User: The target is a DRTGG domain-containing protein from Oscillospiraceae.

Target sequence: MKRGAFEMQIGEMAQTCGWKLLAGEKGTGNEVDGCYVGDLLSWVMARAQAGNVWLTVMGNVNAVAVATLTEVSAIVLTESAALDAEAAVKAEQQGIPVYTCAENTYETAVQVYEKLGQ

Starting nanobody, numbered sequentially along the chain: EVQLVESGGGLVQPGGSLRLSCAASGFTSGYQVESWVRQAPGKGLEWIGRIADDGIIYYNPSLKSLVTISRDNSKNTLYLQMNSLRAEDTATYYCAKYVLDGYGSPHGTVTVYWGQGTTVTVSS

The predicted pose of the binder on its target:
């Protein structure tokens, strides 16, 4: 029997971790299933899984397109990386939450790992 | 210009199998990931799975046992094999192609192409 059958929503995780929402409020109810870390779009396009929290420093419109393709639960821009205005519009239209945090990517990944009950 | 045309839809009895095709015309030079998505009447879009240029495939976990995605590069055609079909699999099935221009650069451009869809009805 598997443990941890309940599912955390990305909005709940973000609130607990102190991340600020920049766009995509409609998607804050997305359920989280794992984490993907990466700044190379071709690798993310191929390997991120639905429900992953995607940690990256890429705040451009192409990252939002890849988030739609891979069905990630949200983008988290680490180290206060900027979100482009065009990307924010797309994220809002697609319902893809985009958060920002000041922590580096490793620290942020640890936060996600801990919140997923690890 | 890239165009995607799905085919192979139609009426099938419960328990049956069906193979959908997505023929692409035109050429791109970028990194590509192709996806199958479906929309049941009155419902939102549900992703089925994707296949990347390097052959990596991911499926929606709830559908993984029922579907197989494959590609024939010589025909520039993406396939979706569906087995053990049920009434709840009635939907319009779409293919999409995501093309990354810029050789996997973080600053590359992603372009998305969609097909028109093919309808599958599972009914006795």
């Amino acid at each position: 029997m598997k443990r941890g059958a309940f599912e955390m929503q990305i909005g709940e995780m973000a609130q607990t971790c102190g991340w600020k929402l920049l766009a995509g409020e409609k998607g804050t109810g997305n359920e989280v299933d794992g984490c993907y870390v990466g700044d190379l779009l071709s690798w993310v396009m191929a390997r991120a899984q639905a429900g992953n929290v995607w940690l990256t420093v890429m705040g451009n419109v192409n990252a939002v397109a890849v988030a739609t393709l891979t069905e990630v639960s949200a983008i988290v821009l680490t180290e206060s990386a900027a979100l482009d205005a065009e990307a924010a519009v797309k994220a809002e239209q697609q319902g893809i939450p985009v958060y920002t945090c000041a922590e580096n990517t490793y620290e942020t990944a640890v936060q996600v790992y801990e919140k997923l009950g690890q | 210009e890239v165009q995607l045309v799905e085919s192979g839809g139609g009426l099938v009895q419960p328990g049956g199998s069906l193979r959908l095709s997505c023929a692409a015309s035109g050429f791109t030079s970028g990194y590509q990931v192709e996806s199958w998505v479906r929309q049941a009447p009155g419902k939102g879009l549900e992703w089925i799975g994707r296949i990347a240029d390097d052959g990596i495939i991911y499926y929606n976990p709830s559908l993984k046992s029922l579907v197989t995605i494959s590609r024939d590069n010589s025909k520039n055609t993406l396939y979706l094999q569906m087995n053990s079909l049920r009434a709840e699999d009635t939907a319009t099935y779409y293919c999409a192609k995501y093309v990354l221009d810029g050789y996997g650069s973080p600053h590359g451009t992603v372009t998305v192409y969609w097909g028109q869809g093919t309808t599958v009805t599972v009914s006795s």

Advisor: All structures and outcomes here come from computational prediction rather than measurement, and real binding may differ.

User: Give me a call on Leu100→Phe in the binder: keep, cut, or indifferent?

Advisor: Cut; predicted binding worsens sharply. Leu100, in CDR3, rests against the target's helical residues Leu41, Ser42 and Met45. With phenylalanine, the binder has no reliable placement on the target. The larger, rigid ring probably fits poorly in the space leucine fills.

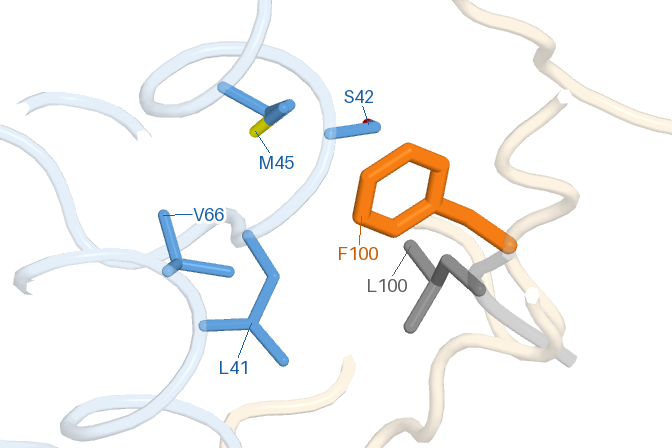
Leu100→Phe beside target Leu41, Ser42 and Met45, with the old side chain gray, the new one orange and target residues blue. Here and below, any dashes link polar atoms that lie close in one sampled model; the text counts only contacts that most of the models share.

User: Were the binder to carry Val110→Tyr, how would it fare relative to the template, the best design so far?

Advisor: Likely far worse. Val110 in CDR3 hydrogen-bonds through its backbone to target Asn62 and nestles against that residue and Ala65. The mutant's binding mode is uncertain, suggesting that tyrosine suits this close approach less well than compact, nonpolar valine.

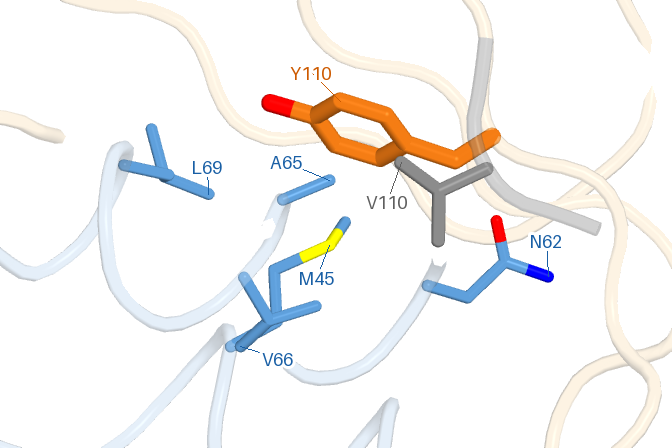
Val110→Tyr with target Met45, Asn62, Ala65, Val66 and Leu69.

User: Suppose Tyr58→Lys were introduced. What would happen to binding?

Advisor: It would likely improve, and this mutant becomes the template. Lysine at this CDR2 position touches target Arg47 and Gln49, as tyrosine does, while binder Ile56 gains a contact with target Ala46. A slimmer, flexible side chain may let the loop settle more snugly.

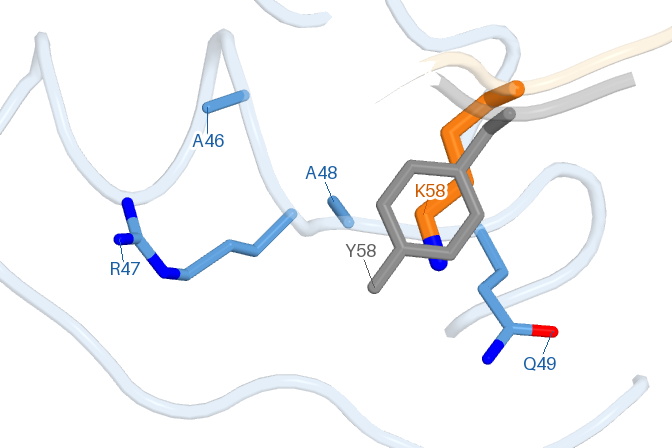
Tyr58→Lys beside target Ala46, Arg47, Ala48 and Gln49.

User: How does a mutant with Arg50→Tyr and Gly108→Tyr stack up against the template?

Advisor: Far behind it in the prediction. Arg50 in CDR2 hydrogen-bonds to the target backbone at Met45, Ala46 and Ala48, around the end of a helix, and leans on Leu69 and Thr70. In CDR3, the Gly108 backbone bonds to target Asn62. With both tyrosines, no convincing complex forms. Tyrosine cannot reproduce arginine's spread of hydrogen-bond donors, which may matter, but either mutation could be responsible.

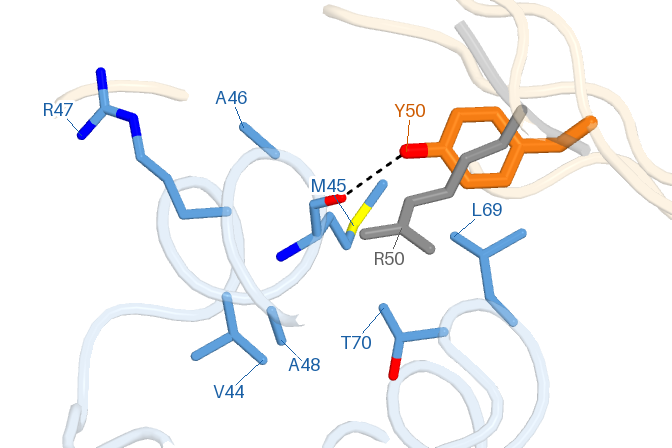
Arg50→Tyr with target Met45, Ala46, Ala48, Leu69 and Thr70.

User: What would you expect if Val110→Lys were applied?

Advisor: Expect much weaker binding. Valine's contacts with target Asn62 and Ala65 give way to a complex too uncertain to interpret. As lysine and tyrosine both fare badly, the site probably prefers something small and hydrophobic.

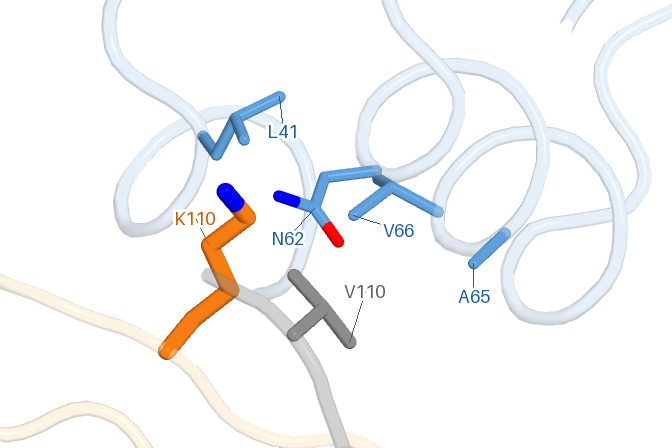
Val110→Lys with target Leu41, Asn62, Ala65 and Val66.

User: Your call on Asp54→Glu: keep, cut, or indifferent?

Advisor: Keep; modelled binding improves, so Glu54 joins Lys58 in the template. Both acids form a salt bridge from CDR2 to target Arg47, so the contacts alone do not explain the gain. Glutamate's extra methylene may let the charges meet with less strain.

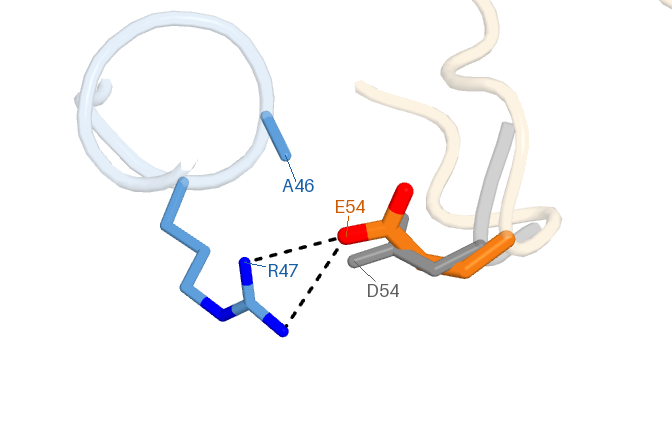
Asp54→Glu beside target Ala46 and Arg47.

User: Were the binder to carry Asp101→Glu, how would it fare?

Advisor: Likely on par with the template, which retains Asp101. Neither residue at this CDR3 position makes lasting contact with the target, so a longer side chain of the same charge presumably has little to act on.

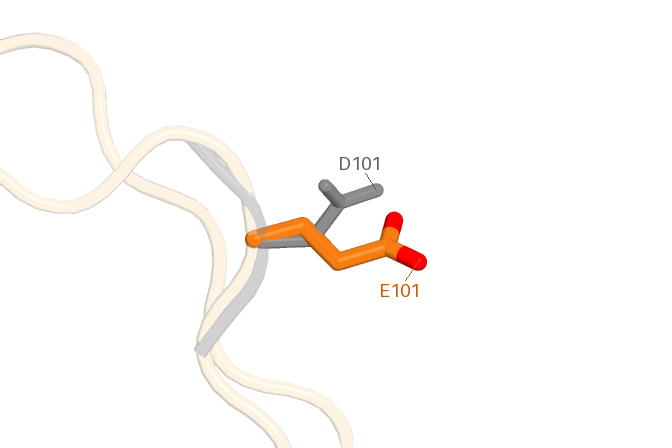
Asp101→Glu, with no target residue near enough to be drawn.

User: Suppose Ile56→Tyr were introduced. What would happen?

Advisor: Binding would probably weaken, so Ile56 stays. This CDR2 isoleucine lies against target Ala46 and Arg47. Tyrosine still touches Arg47 and adds a hydrogen bond to it, but the Ala46 contact disappears, as does binder Glu54's salt bridge to Arg47. The new bond seems a poor trade for those losses.

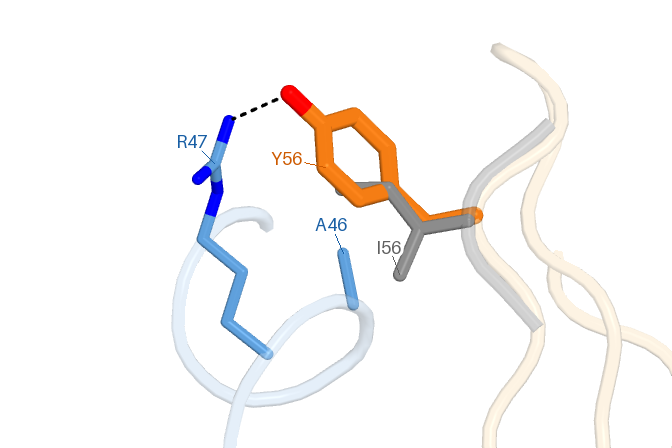
Ile56→Tyr beside target Ala46 and Arg47.

User: How does Ile56→Tyr together with Leu100→Asn stack up?

Advisor: Far behind the template, as computed. Ile56 normally meets target Ala46 and Arg47, and Leu100 covers target Leu41, Ser42 and Met45, but the double mutant cannot be placed with confidence. Since Tyr56 alone does less harm, Asn100 probably adds to the damage, perhaps by putting a polar amide on a largely greasy patch.

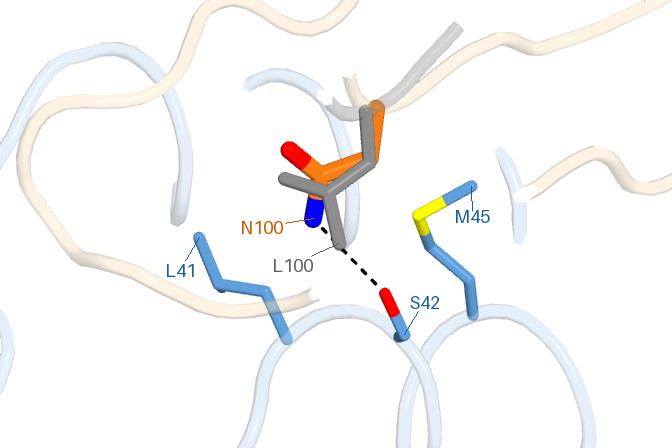
Leu100→Asn with target Leu41, Ser42 and Met45.

User: What would you expect from Glu54→Leu?

Advisor: Expect a large drop in binding. Leucine cannot make glutamate's salt bridge to target Arg47, and the binder no longer settles into a clear position. Both acids support a defined complex, which points to negative charge as the useful feature here.

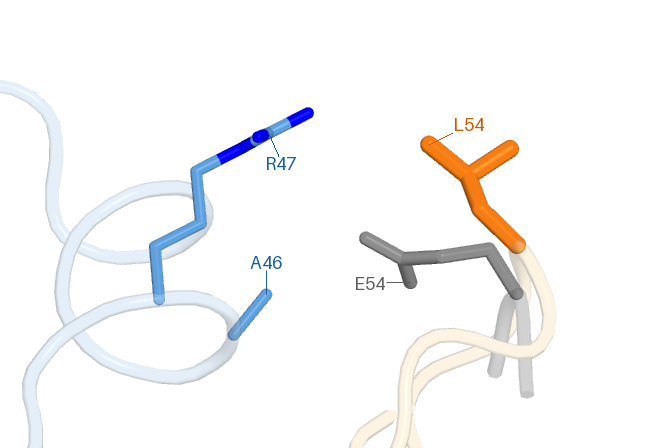
Glu54→Leu beside target Ala46 and Arg47.

User: Keep, cut, or indifferent on Ser35→Ile with Gly108→Asn?

Advisor: Cut; predicted binding is much worse. Position 35 in CDR1 only grazes target Leu69 with either residue, and Asn108 preserves the backbone hydrogen bond to target Asn62. The visible loss lies elsewhere: binder Arg50 gives up its bond to the backbone of target Ala46. That suggests an indirect disturbance, which cannot be assigned to either mutation alone.

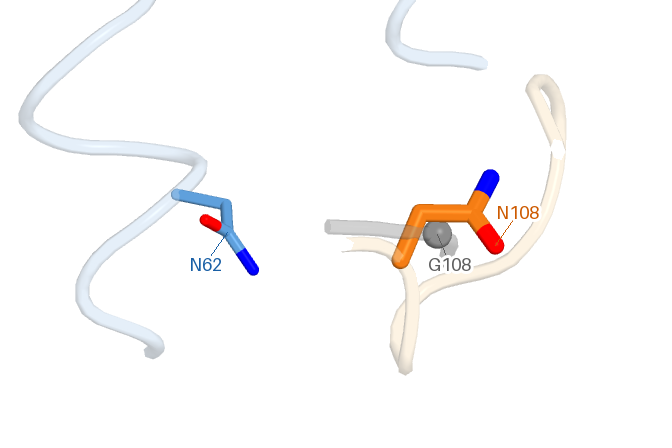
Gly108→Asn beside target Asn62.

User: Were the binder to carry Arg50→Tyr and Tyr98→Ile, how would it fare?

Advisor: Likely far worse than the template. There, Arg50 bonds to the target backbone, while Tyr98 in CDR3 lies across target Ala65 and Leu69 on one face of a helix. Replacing both leaves no dependable bound arrangement. Arg50→Tyr is now common to two poor mutants, which casts suspicion on it, though losing the ring at 98 could also be costly.

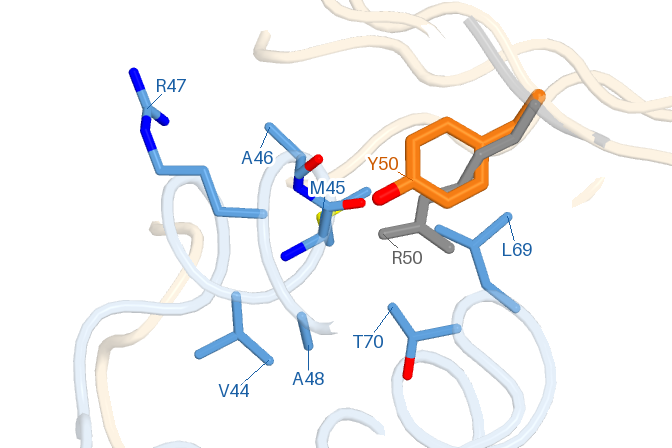
Arg50→Tyr, laid onto the earlier design's pose, with target Met45, Ala46, Ala48, Leu69 and Thr70.

User: Suppose Lys58→Tyr were introduced now. What would happen to binding?

Advisor: It would probably weaken greatly, so Lys58 stays. In the current template, lysine touches target Arg47. Tyrosine keeps that contact and also reaches target Gln49, hydrogen-bonding to it, yet binder Ile56 loses touch with target Ala46. This mirrors the earlier swap, and suggests that how CDR2 sits matters more than extra contacts at 58.

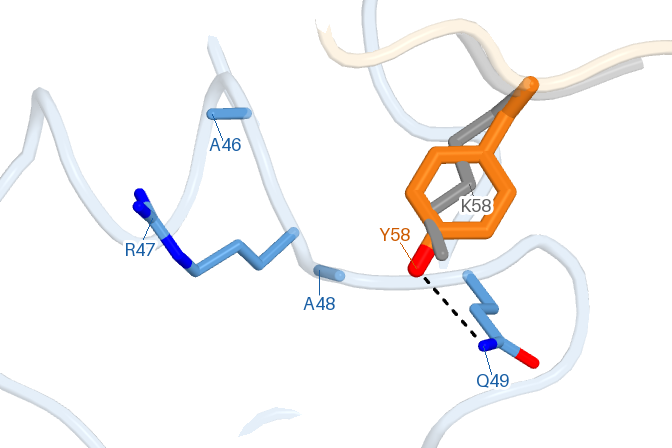
Lys58→Tyr beside target Ala46, Arg47, Ala48 and Gln49.

User: How does the mutant with Tyr103→Glu and Gly108→Glu stack up?

Advisor: Ahead of the template in predicted binding, and both CDR3 mutations carry forward. Tyr103 has no stable contact, whereas Glu103 sits against target Leu40 and Ser42 and hydrogen-bonds to the backbone of Leu41 and Ser42, as well as to the Ser42 side chain. Glu108 keeps the backbone bond to target Asn62 and adds contact with Leu41.

Target Leu41 and Ser42 begin a helix, where exposed backbone NH groups make good partners for a carboxylate. Such capping is a plausible source of the gain, but the mutations arrive together and their shares are unknown.

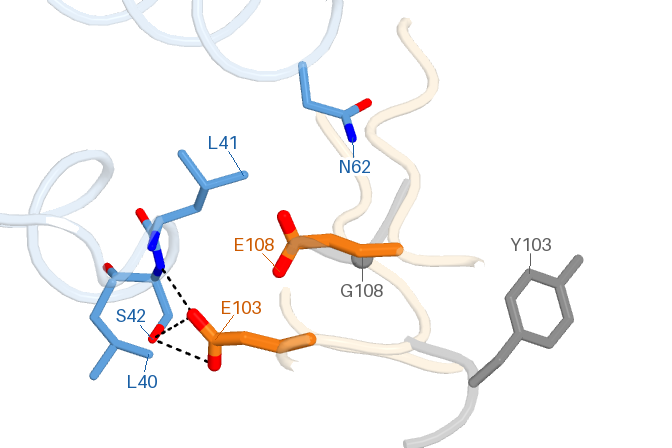
Tyr103→Glu and Gly108→Glu, with the old binder laid onto the new pose, beside target Leu40, Leu41, Ser42 and Asn62.

User: What would you expect if Tyr31→Asp and Arg50→Trp were applied?

Advisor: Expect far weaker binding. In the template, Tyr31 in CDR1 rests on target Ser42 and Met45, and Arg50 holds the target backbone at Met45, Ala46 and Ala48. The mutant finds no trustworthy fit. Aspartate offers less packing surface and tryptophan is a bulky substitute with fewer donors, so either or both may be to blame.

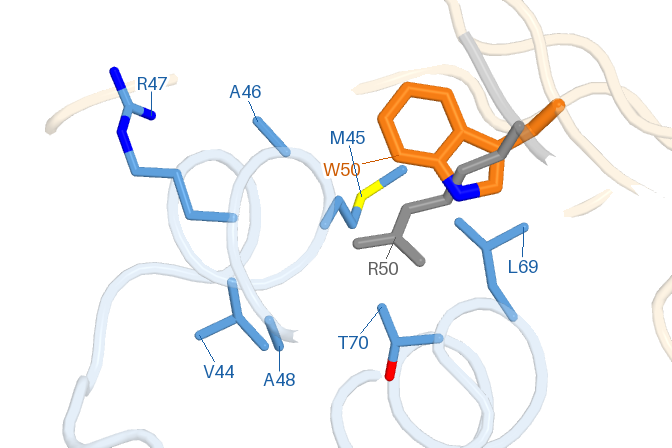
Arg50→Trp with target Met45, Ala46, Ala48, Leu69 and Thr70.

User: Give me a call on Thr109→Ile: keep, cut, or indifferent?

Advisor: Indifferent; computed binding is about flat, and Thr109 stays. Either side chain at this CDR3 position merely brushes target Asn62, which may be why trading a polar residue for a hydrophobic one matters so little.

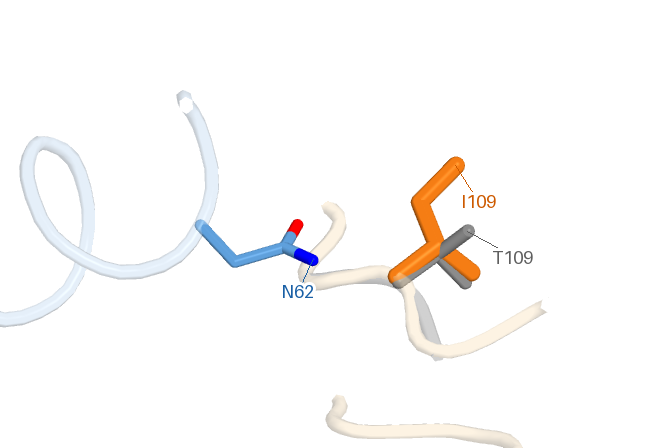
Thr109→Ile beside target Asn62.

User: Which design comes out best overall?

Advisor: The one carrying Asp54→Glu, Tyr58→Lys, Tyr103→Glu and Gly108→Glu. It is predicted to bind far better than the starting nanobody, and its interface is modelled with confidence.

Its sequence: EVQLVESGGGLVQPGGSLRLSCAASGFTSGYQVESWVRQAPGKGLEWIGRIADEGIIKYNPSLKSLVTISRDNSKNTLYLQMNSLRAEDTATYYCAKYVLDGEGSPHETVTVYWGQGTTVTVSS

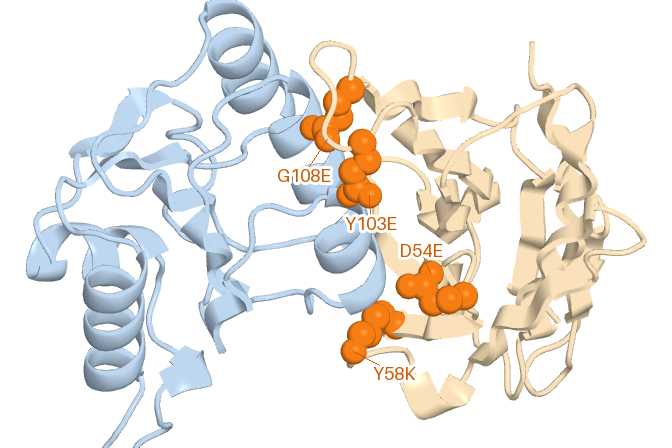
The whole final complex, with the target pale blue, the binder pale orange and the side chains that differ from the start as orange spheres.

User: What does this target want from a binder?

Advisor: The predictions favor a close-fitting hydrophobic center over target Leu41, Met45, Ala65 and Leu69. On the binder, that means leucine at 100 and compact valine at 110, with Tyr31, Val33 and Tyr98 also packing there. Framework Trp47 meets target Ala50 and Glu71, while the binder backbone at 108 and 110 bonds to target Asn62.

Around that center, they favor charged partners for the target helix running from Leu41 to Arg47. Binder Glu103 bonds to its start, with Glu108 alongside, although these are supported only as a pair. Binder Arg50 bonds to the backbone at its other end, and every mutant lacking it fares badly, though each carries a second mutation. Target Arg47 is best served by an acid at binder position 54, preferably glutamate, together with Ile56 and Lys58.

The predictions argue against phenylalanine and probably asparagine at 100, bulky or charged residues at 110, and losing the charge at 54. They also disfavor tyrosine at 56 or 58, where a new hydrogen bond comes with the loss of neighboring contacts. The mutations at 101 and 109, which hardly engage the target, are expected to change little.